The starting design was a 117-residue nanobody (VHH) modelled against a mostly helical face of a bacterial two-component system response regulator. All structures and rankings here are computed estimates of interface quality, and none was tested by experiment.

Target sequence: MNPKIMIVDDDQKLCDLYRAVFTAQGYKVCVAQNGEEALTKVTEEKPDLVLLDIMMPNIHGLHILDIMKATPEVSNTKIIMLTALSDEQTKEKAMAYGATDFIVKSETTMGEVLERVQKALTRG

Starting nanobody: QVQLQESGGGLVQAGGSLRLSCKASGITLSKVINTWYRQAPGKERELVALIFNERMRYTVDSVKGRFTISRDNVQNTVYLEMNNLKPEDTAVYYCNARDGRRGLSYWGQGTQVTVSS

Modelled complex:
Amino acid sequence: MNPKIMIVDDDQKLCDLYRAVFTAQGYKVCVAQNGEEALTKVTEEKPDLVLLDIMMPNIHGLHILDIMKATPEVSNTKIIMLTALSDEQTKEKAMAYGATDFIVKSETTMGEVLERVQKALTRG
Amino acid sequence: QVQLQESGGGLVQAGGSLRLSCKASGITLSKVINTWYRQAPGKERELVALIFNERMRYTVDSVKGRFTISRDNVQNTVYLEMNNLKPEDTAVYYCNARDGRRGLSYWGQGTQVTVSS
Repeated sequence: MNPKIMIVDDDQKLCDLYRAVFTAQGYKVCVAQNGEEALTKVTEEKPDLVLLDIMMPNIHGLHILDIMKATPEVSNTKIIMLTALSDEQTKEKAMAYGATDFIVKSETTMGEVLERVQKALTRG
Repeated sequence: QVQLQESGGGLVQAGGSLRLSCKASGITLSKVINTWYRQAPGKERELVALIFNERMRYTVDSVKGRFTISRDNVQNTVYLEMNNLKPEDTAVYYCNARDGRRGLSYWGQGTQVTVSS
């Protein structure tokens, strides 16, 4: 059984890159380019893990995290924040809202992202 | 032509209640994500509440327990019921409808809510 990863980021080029990398590792992948699309697709696709950016237009990723954790059908879905934001206050809020991990894009290689995703999927 | 029209705002005493309405034409609200946002003077617009399908309803922490979002599919109208209002709830409230699959987003013109102490 191949785990399904949803990638939520408004940057099309980054989404294309993540999709290619995770697909090559044997994951099923779906993509959402904004929070509204993510909320629509998460109930349909039922991903095992979501990589979630914070800075998106209209509905920010912290609200998406909070919404998903408040929605019973998807509250157990593992969510890793993958974002350019690096301040400690934002990280603390994400973890308090129930994020599984918090990854700063500029400080983390693709290989490290893959490791953290693998770890999150095997912990539970 | 899609139009969203907010109504129900006004001046109310702290502790009071208001019910905002967002009536839509040209779009079926039950098929899209409906949100209420608010913008206080000098502040950025912020999310207040969201409803999508029958099972996904959300209110932000600052209004949780006081505000309730609902939708009447026959009247094609989304509501924000606001109870125990506080001066910090003073803002222009905006209705938004967004088709997440098509990427189309529509905004109302806003309705003013003013809560006096």

Residues are numbered sequentially along each chain, not by an antibody scheme. In the binder's CDR2, L50, F52 and M56 lay over a patch formed by target L39, T40, I67 and T71, while Y58 hydrogen-bonded to target D66 and R55 paired with target E73. Binder I33 in CDR1 and R98 in CDR3 both met target E36, and binder R101 formed a salt bridge with target E44. From the framework, L47 rested on target H63, and D61 sat near the like charge of target D66.

Each variant was made from the best design so far, called the reference, and compared with it.

## Variant 1: F52T+M56V+G100N

Binder F52 had rested on target T40, M56 had spanned target L39, I67 and T71, and G100 in CDR3 had grazed target E36, E37 and T40. The variant ranked far worse than the starting design, and no reliable pose emerged. Two shorter, beta-branched side chains probably left CDR2 unable to cover its patch, though the three substitutions cannot be judged separately.

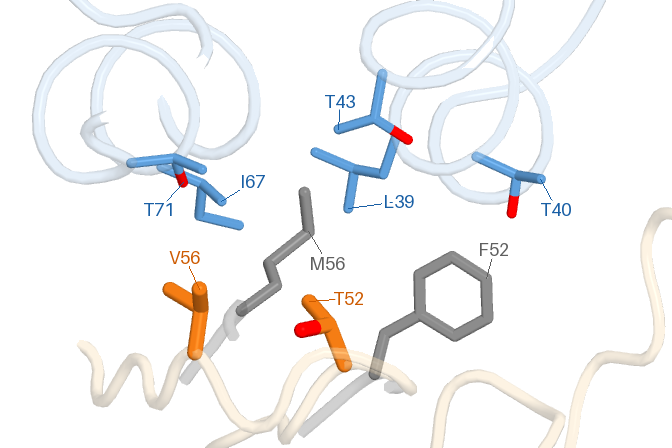
Binder M56V and F52T, with old side chains in gray, new ones in orange, and target L39, T40, T43, I67 and T71 in blue. Only one of the repeated predictions is pictured each time, with dashes for its possible hydrogen bonds; the description keeps to bonds found in a majority of the models.

## Variant 2: L50M+R55F+R98E

In the reference, binder L50 touched target L39, and R55 and R98 formed salt bridges with target E73 and E36, respectively. This combination also ranked far worse, with no dependable placement on the target. Removing both arginines and putting a carboxylate near target E36 plausibly suited this acidic surface poorly, but L50M may have contributed too.

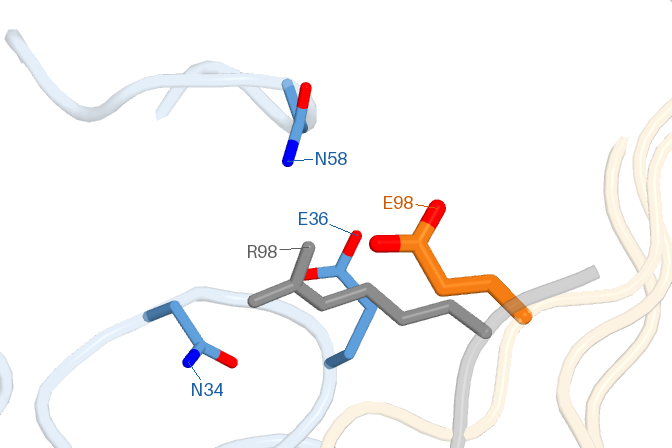
Binder R98E with target N34, E36 and N58.

## Variant 3: F52L+R57K+R98Y

Binder F52 had contacted target T40, R57 in CDR2 had no consistent partner, and R98 had paired with target E36. The result ranked better and became the reference, carrying all three substitutions forward.

The new Y98 lay against target E36 and E37, L52 only brushed target L39, and K57 still made no lasting contact. The salt bridge at position 98 was gone, as was the one from binder R101 to target E44, so neither was indispensable. A tyrosine ring covering the glutamates' aliphatic stems may have helped, but the gain belongs to the set.

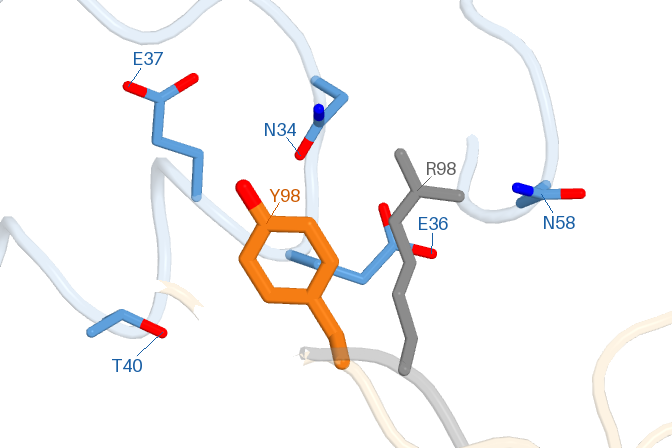
Binder R98Y with target N34, E36, E37, T40 and N58.

## Variant 4: L50Y

The leucine at binder position 50 had leaned on target L39. With tyrosine there, the design ranked worse. Y50 kept that contact, reached target I67 and hydrogen-bonded to target T71, but the nanobody adopted a different pose. The larger ring probably did not fit the original arrangement, so its new contacts came at the price of moving the binder.

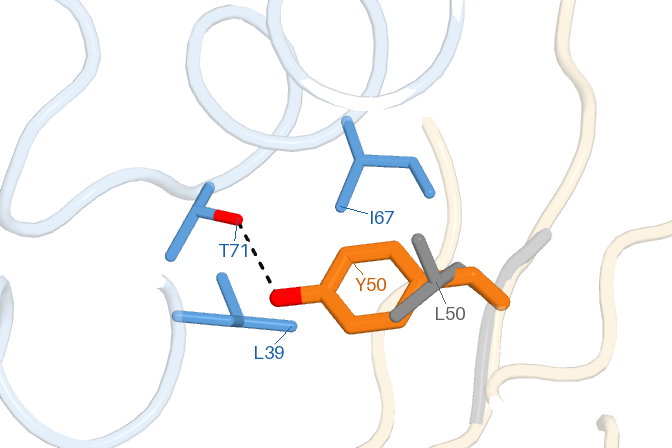
Binder L50Y with target L39, I67 and T71, the old binder superimposed on the new pose.

## Variant 5: I33V+L50F+R55G

Binder I33 had touched target E36 and L39, L50 had shared L39, and R55 had bridged to target E73. The variant ranked far worse and yielded no trustworthy complex. It combined a shorter CDR1 side chain, a bulky ring at position 50 and a glycine that could loosen CDR2, and any of these might have been responsible.

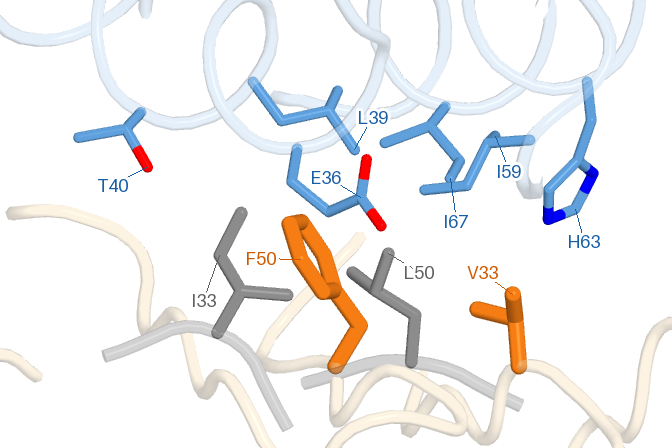
Binder L50F and I33V with target E36, L39, T40, I59, H63 and I67.

## Variant 6: Y98L

Binder Y98 had covered target E36 and E37. Leucine ranked worse, so tyrosine stayed. L98 contacted only E36, while binder L50 gained target I67 and R101 recovered its salt bridge with target E44. Those additions did not compensate, which suggests that a broad ring with a polar tip suits this acidic spot better than a small aliphatic group.

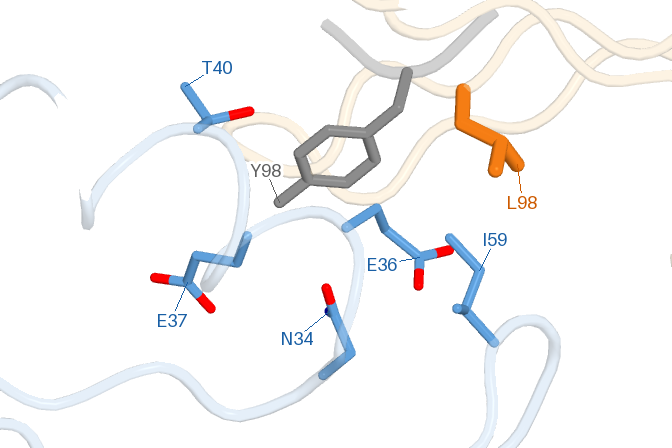
Binder Y98L with target N34, E36, E37, T40 and I59.

## Variant 7: L52E

Binder L52 had made only glancing contact with target L39. This single substitution ranked far worse and left the pose undetermined. A likely reason is the cost of stripping water from a carboxylate beside a hydrophobic residue, on a target face already rich in acids. A position can contribute little visible contact and still be restrictive about chemistry.

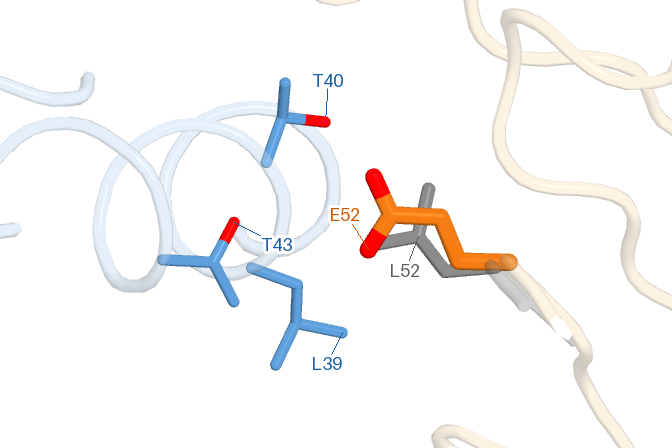
Binder L52E with target L39, T40 and T43, the variant overlaid on the earlier design's pose.

## Variant 8: Y58W

In CDR2, Y58 had hydrogen-bonded to target H63 and D66 and lain against D66 and I67. Tryptophan ranked better and was carried forward. W58 kept the packing and the bond to D66 but lost the one to H63, and framework L47 picked up target I59. The indole probably covered this helix more fully while still offering a donor to the aspartate.

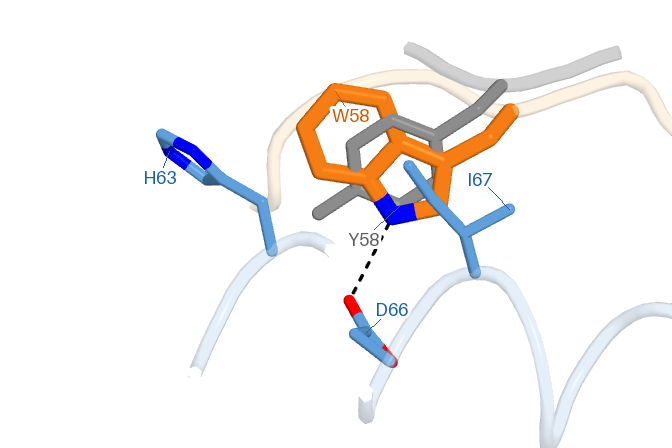
Binder Y58W with target H63, D66 and I67.

## Variant 9: I33F

In the new reference, binder I33 rested on target E36. The phenylalanine variant ranked worse. Yet F33 reached target E36, L39 and I59, and binder L50 gained target I67, so the contacts do not explain the result. The rigid ring may have fitted awkwardly despite touching more of the target.

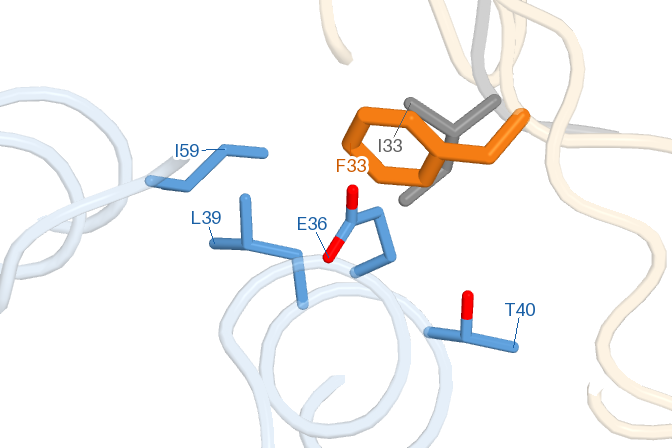
Binder I33F with target E36, L39, T40 and I59.

## Variant 10: L50I+L52E+R55A

Within CDR2, L50 had lightly touched target L39, I59 and I67, L52 had skimmed target L39 and T43, and R55 had paired with target E73. Together the substitutions ranked far worse, without a credible pose. L52E had done the same alone in an earlier reference and could account for this, so little can be learned about the other two.

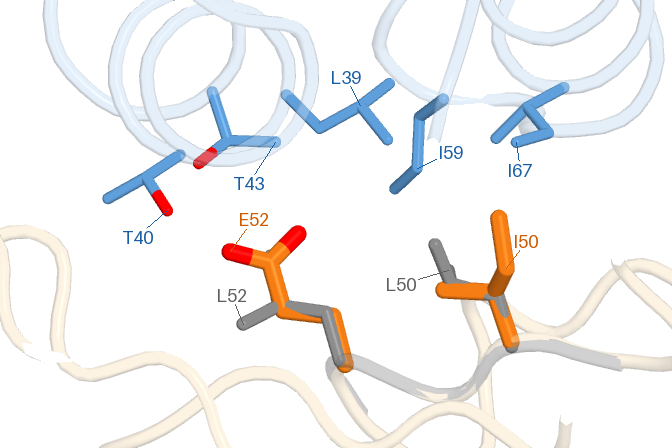
Binder L52E and L50I with target L39, T40, T43, I59 and I67, the variant placed on the earlier design's pose.

## Variant 11: Y98H

Binder Y98 sat against target E36 in this reference. Histidine ranked worse. H98 retained the same contact, leaving no obvious explanation. Since leucine also fell short, the size of the tyrosine ring or its hydroxyl may matter, and aromatic character alone seems insufficient.

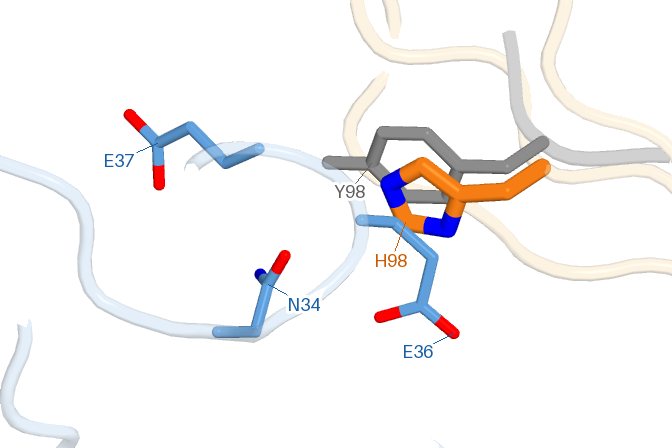
Binder Y98H with target N34, E36 and E37.

## Variant 12: I33L

Binder I33 still had target E36 as its only steady partner. Its isomer leucine ranked far better, and this variant became the reference.

L33 contacted target E36, L39 and T40. Its neighbours also engaged further: binder L50 with target I67, L52 with target T40, and Y98 with target E37. Moving the branch one carbon away from the backbone probably let the side chain nestle against the helix and the surrounding residues settle with it. Phenylalanine had also extended the contacts here, so shape seems to have mattered more than reach.

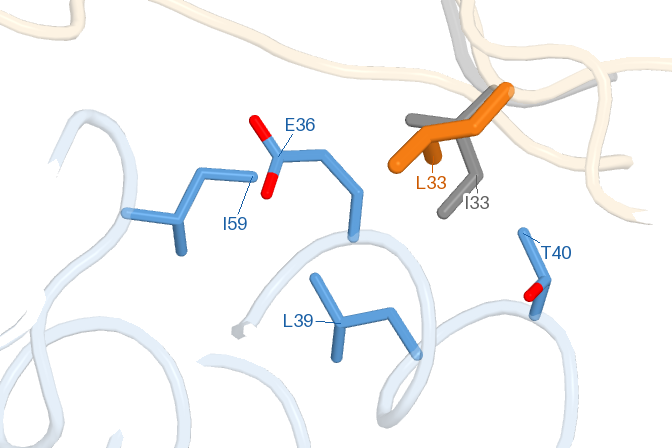
Binder I33L with target E36, L39, T40 and I59.

## Variant 13: L52Q+M56G+G100Y

Binder L52 now rested on target T40, M56 lay across target L39, I67 and T71, and G100 just reached T40. The variant ranked far worse and could not be placed reliably. Losing methionine's hydrophobic coverage is a plausible cause, as in variant 1, but both variants also changed positions 52 and 100.

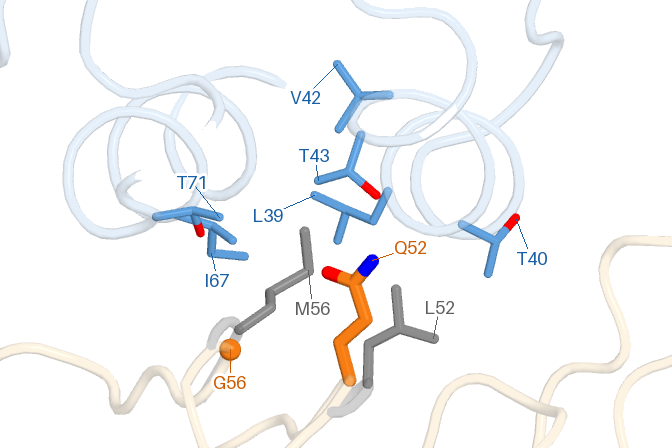
Binder M56G and L52Q with target L39, T40, V42, T43, I67 and T71, the variant overlaid on the earlier design's pose.

## Variant 14: L33F+L50V+L52I

Of these three binder leucines, L33 had met target E36, L39 and T40, L50 had met target I67, and L52 had met target T40. Replacing them gave a design that ranked far worse, with no convincing pose. All the replacements were hydrophobic, which suggests that this patch needs particular shapes as well as nonpolar surface.

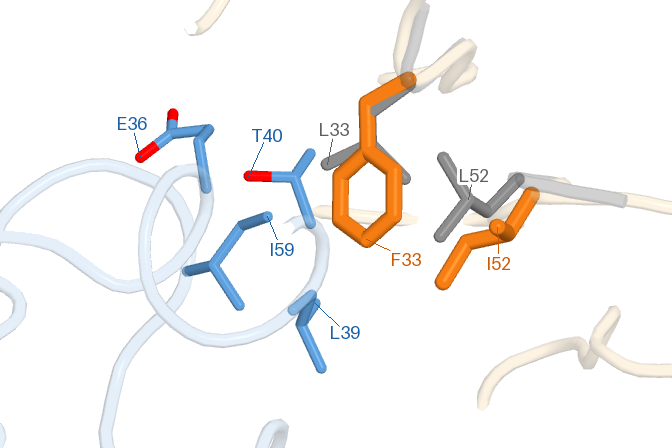
Binder L33F and L52I with target E36, L39, T40 and I59, the variant superimposed on the earlier design's pose.

## Variant 15: L33R+L50Y+W58K

Binder L33 had fitted against target E36, L39 and T40, and L50 against target I67. W58 had covered target H63, D66 and I67 and hydrogen-bonded to D66. The ranking was far worse, and the binding mode was unresolved. Positive charges might seem suited to nearby acids, but here they probably sacrificed important packing. L50Y had also been unfavorable alone.

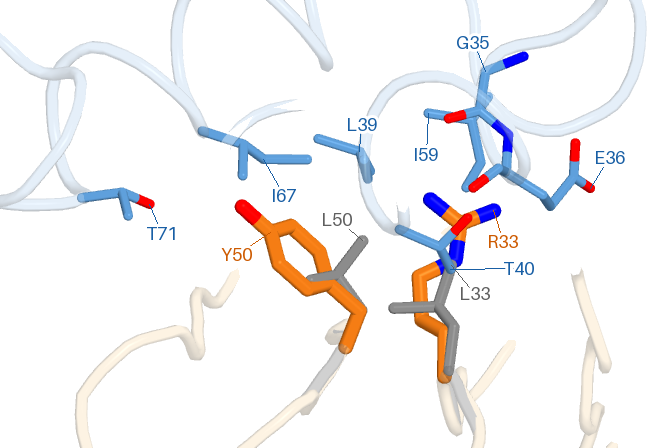
Binder L33R and L50Y with target G35, E36, L39, T40, I59, I67 and T71, the variant placed on the earlier design's pose.

## Variant 16: R55N

Binder R55 had lain against target E73 and formed a salt bridge with it. Asparagine ranked about the same, and the reference was kept. N55 only skimmed target T71, P72 and E73. The salt bridge apparently added little, as is common for charge pairs exposed to water. This hints that the other substitutions mattered more in variants 2, 5 and 10, although those used different replacements for R55.

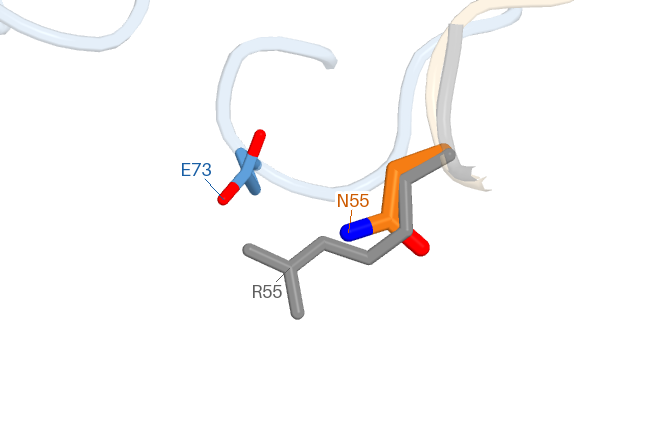
Binder R55N with target E73.

## The final design

The best design overall was variant 12, which carried I33L+F52L+R57K+Y58W+R98Y. It ranked far better than the start, and its interface was predicted with confidence.

Final nanobody: QVQLQESGGGLVQAGGSLRLSCKASGITLSKVLNTWYRQAPGKERELVALILNERMKWTVDSVKGRFTISRDNVQNTVYLEMNNLKPEDTAVYYCNAYDGRRGLSYWGQGTQVTVSS

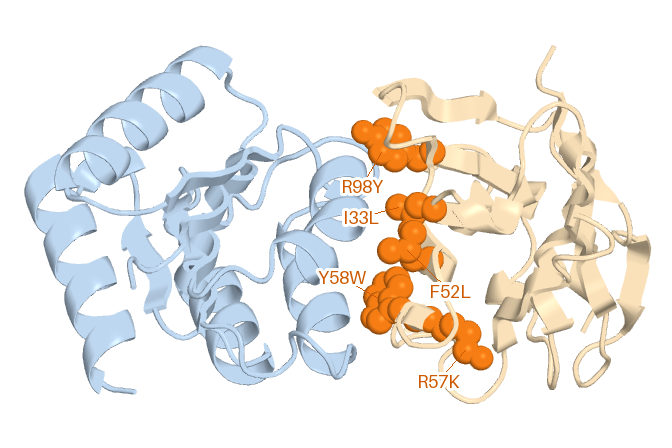
The whole final complex, with the target in pale blue, the binder in pale orange and the side chains that differ from the start as orange spheres.

## What this target wants

The predictions favored closely fitted aliphatic side chains over target L39, T40 and I67. The clearest case was binder position 33, where leucine far outranked isoleucine and phenylalanine fell below both. Binder L50, L52 and M56 completed the cluster, though M56 was never changed alone. Framework contacts, from binder Y37 to target N58 and from L47 to target I59 and H63, went untested, as did binder D61, which hydrogen-bonded to target Y97 while remaining near target D66.

On either side of the cluster, the predictions favored large aromatics with a polar group: tryptophan at binder position 58 against target H63, D66 and I67, and tyrosine at 98 against target E36 and E37. Salt bridges appeared less important, and position 55 accepted asparagine about as well as arginine.

The choices to avoid for predicted binding were glutamate at binder position 52, bulky rings at 33 or 50, and smaller replacements for Y98. Combinations that disturbed several packing residues at once fared especially poorly. Added contacts did not guarantee a better ranking, and the fit of each side chain seemed the better guide.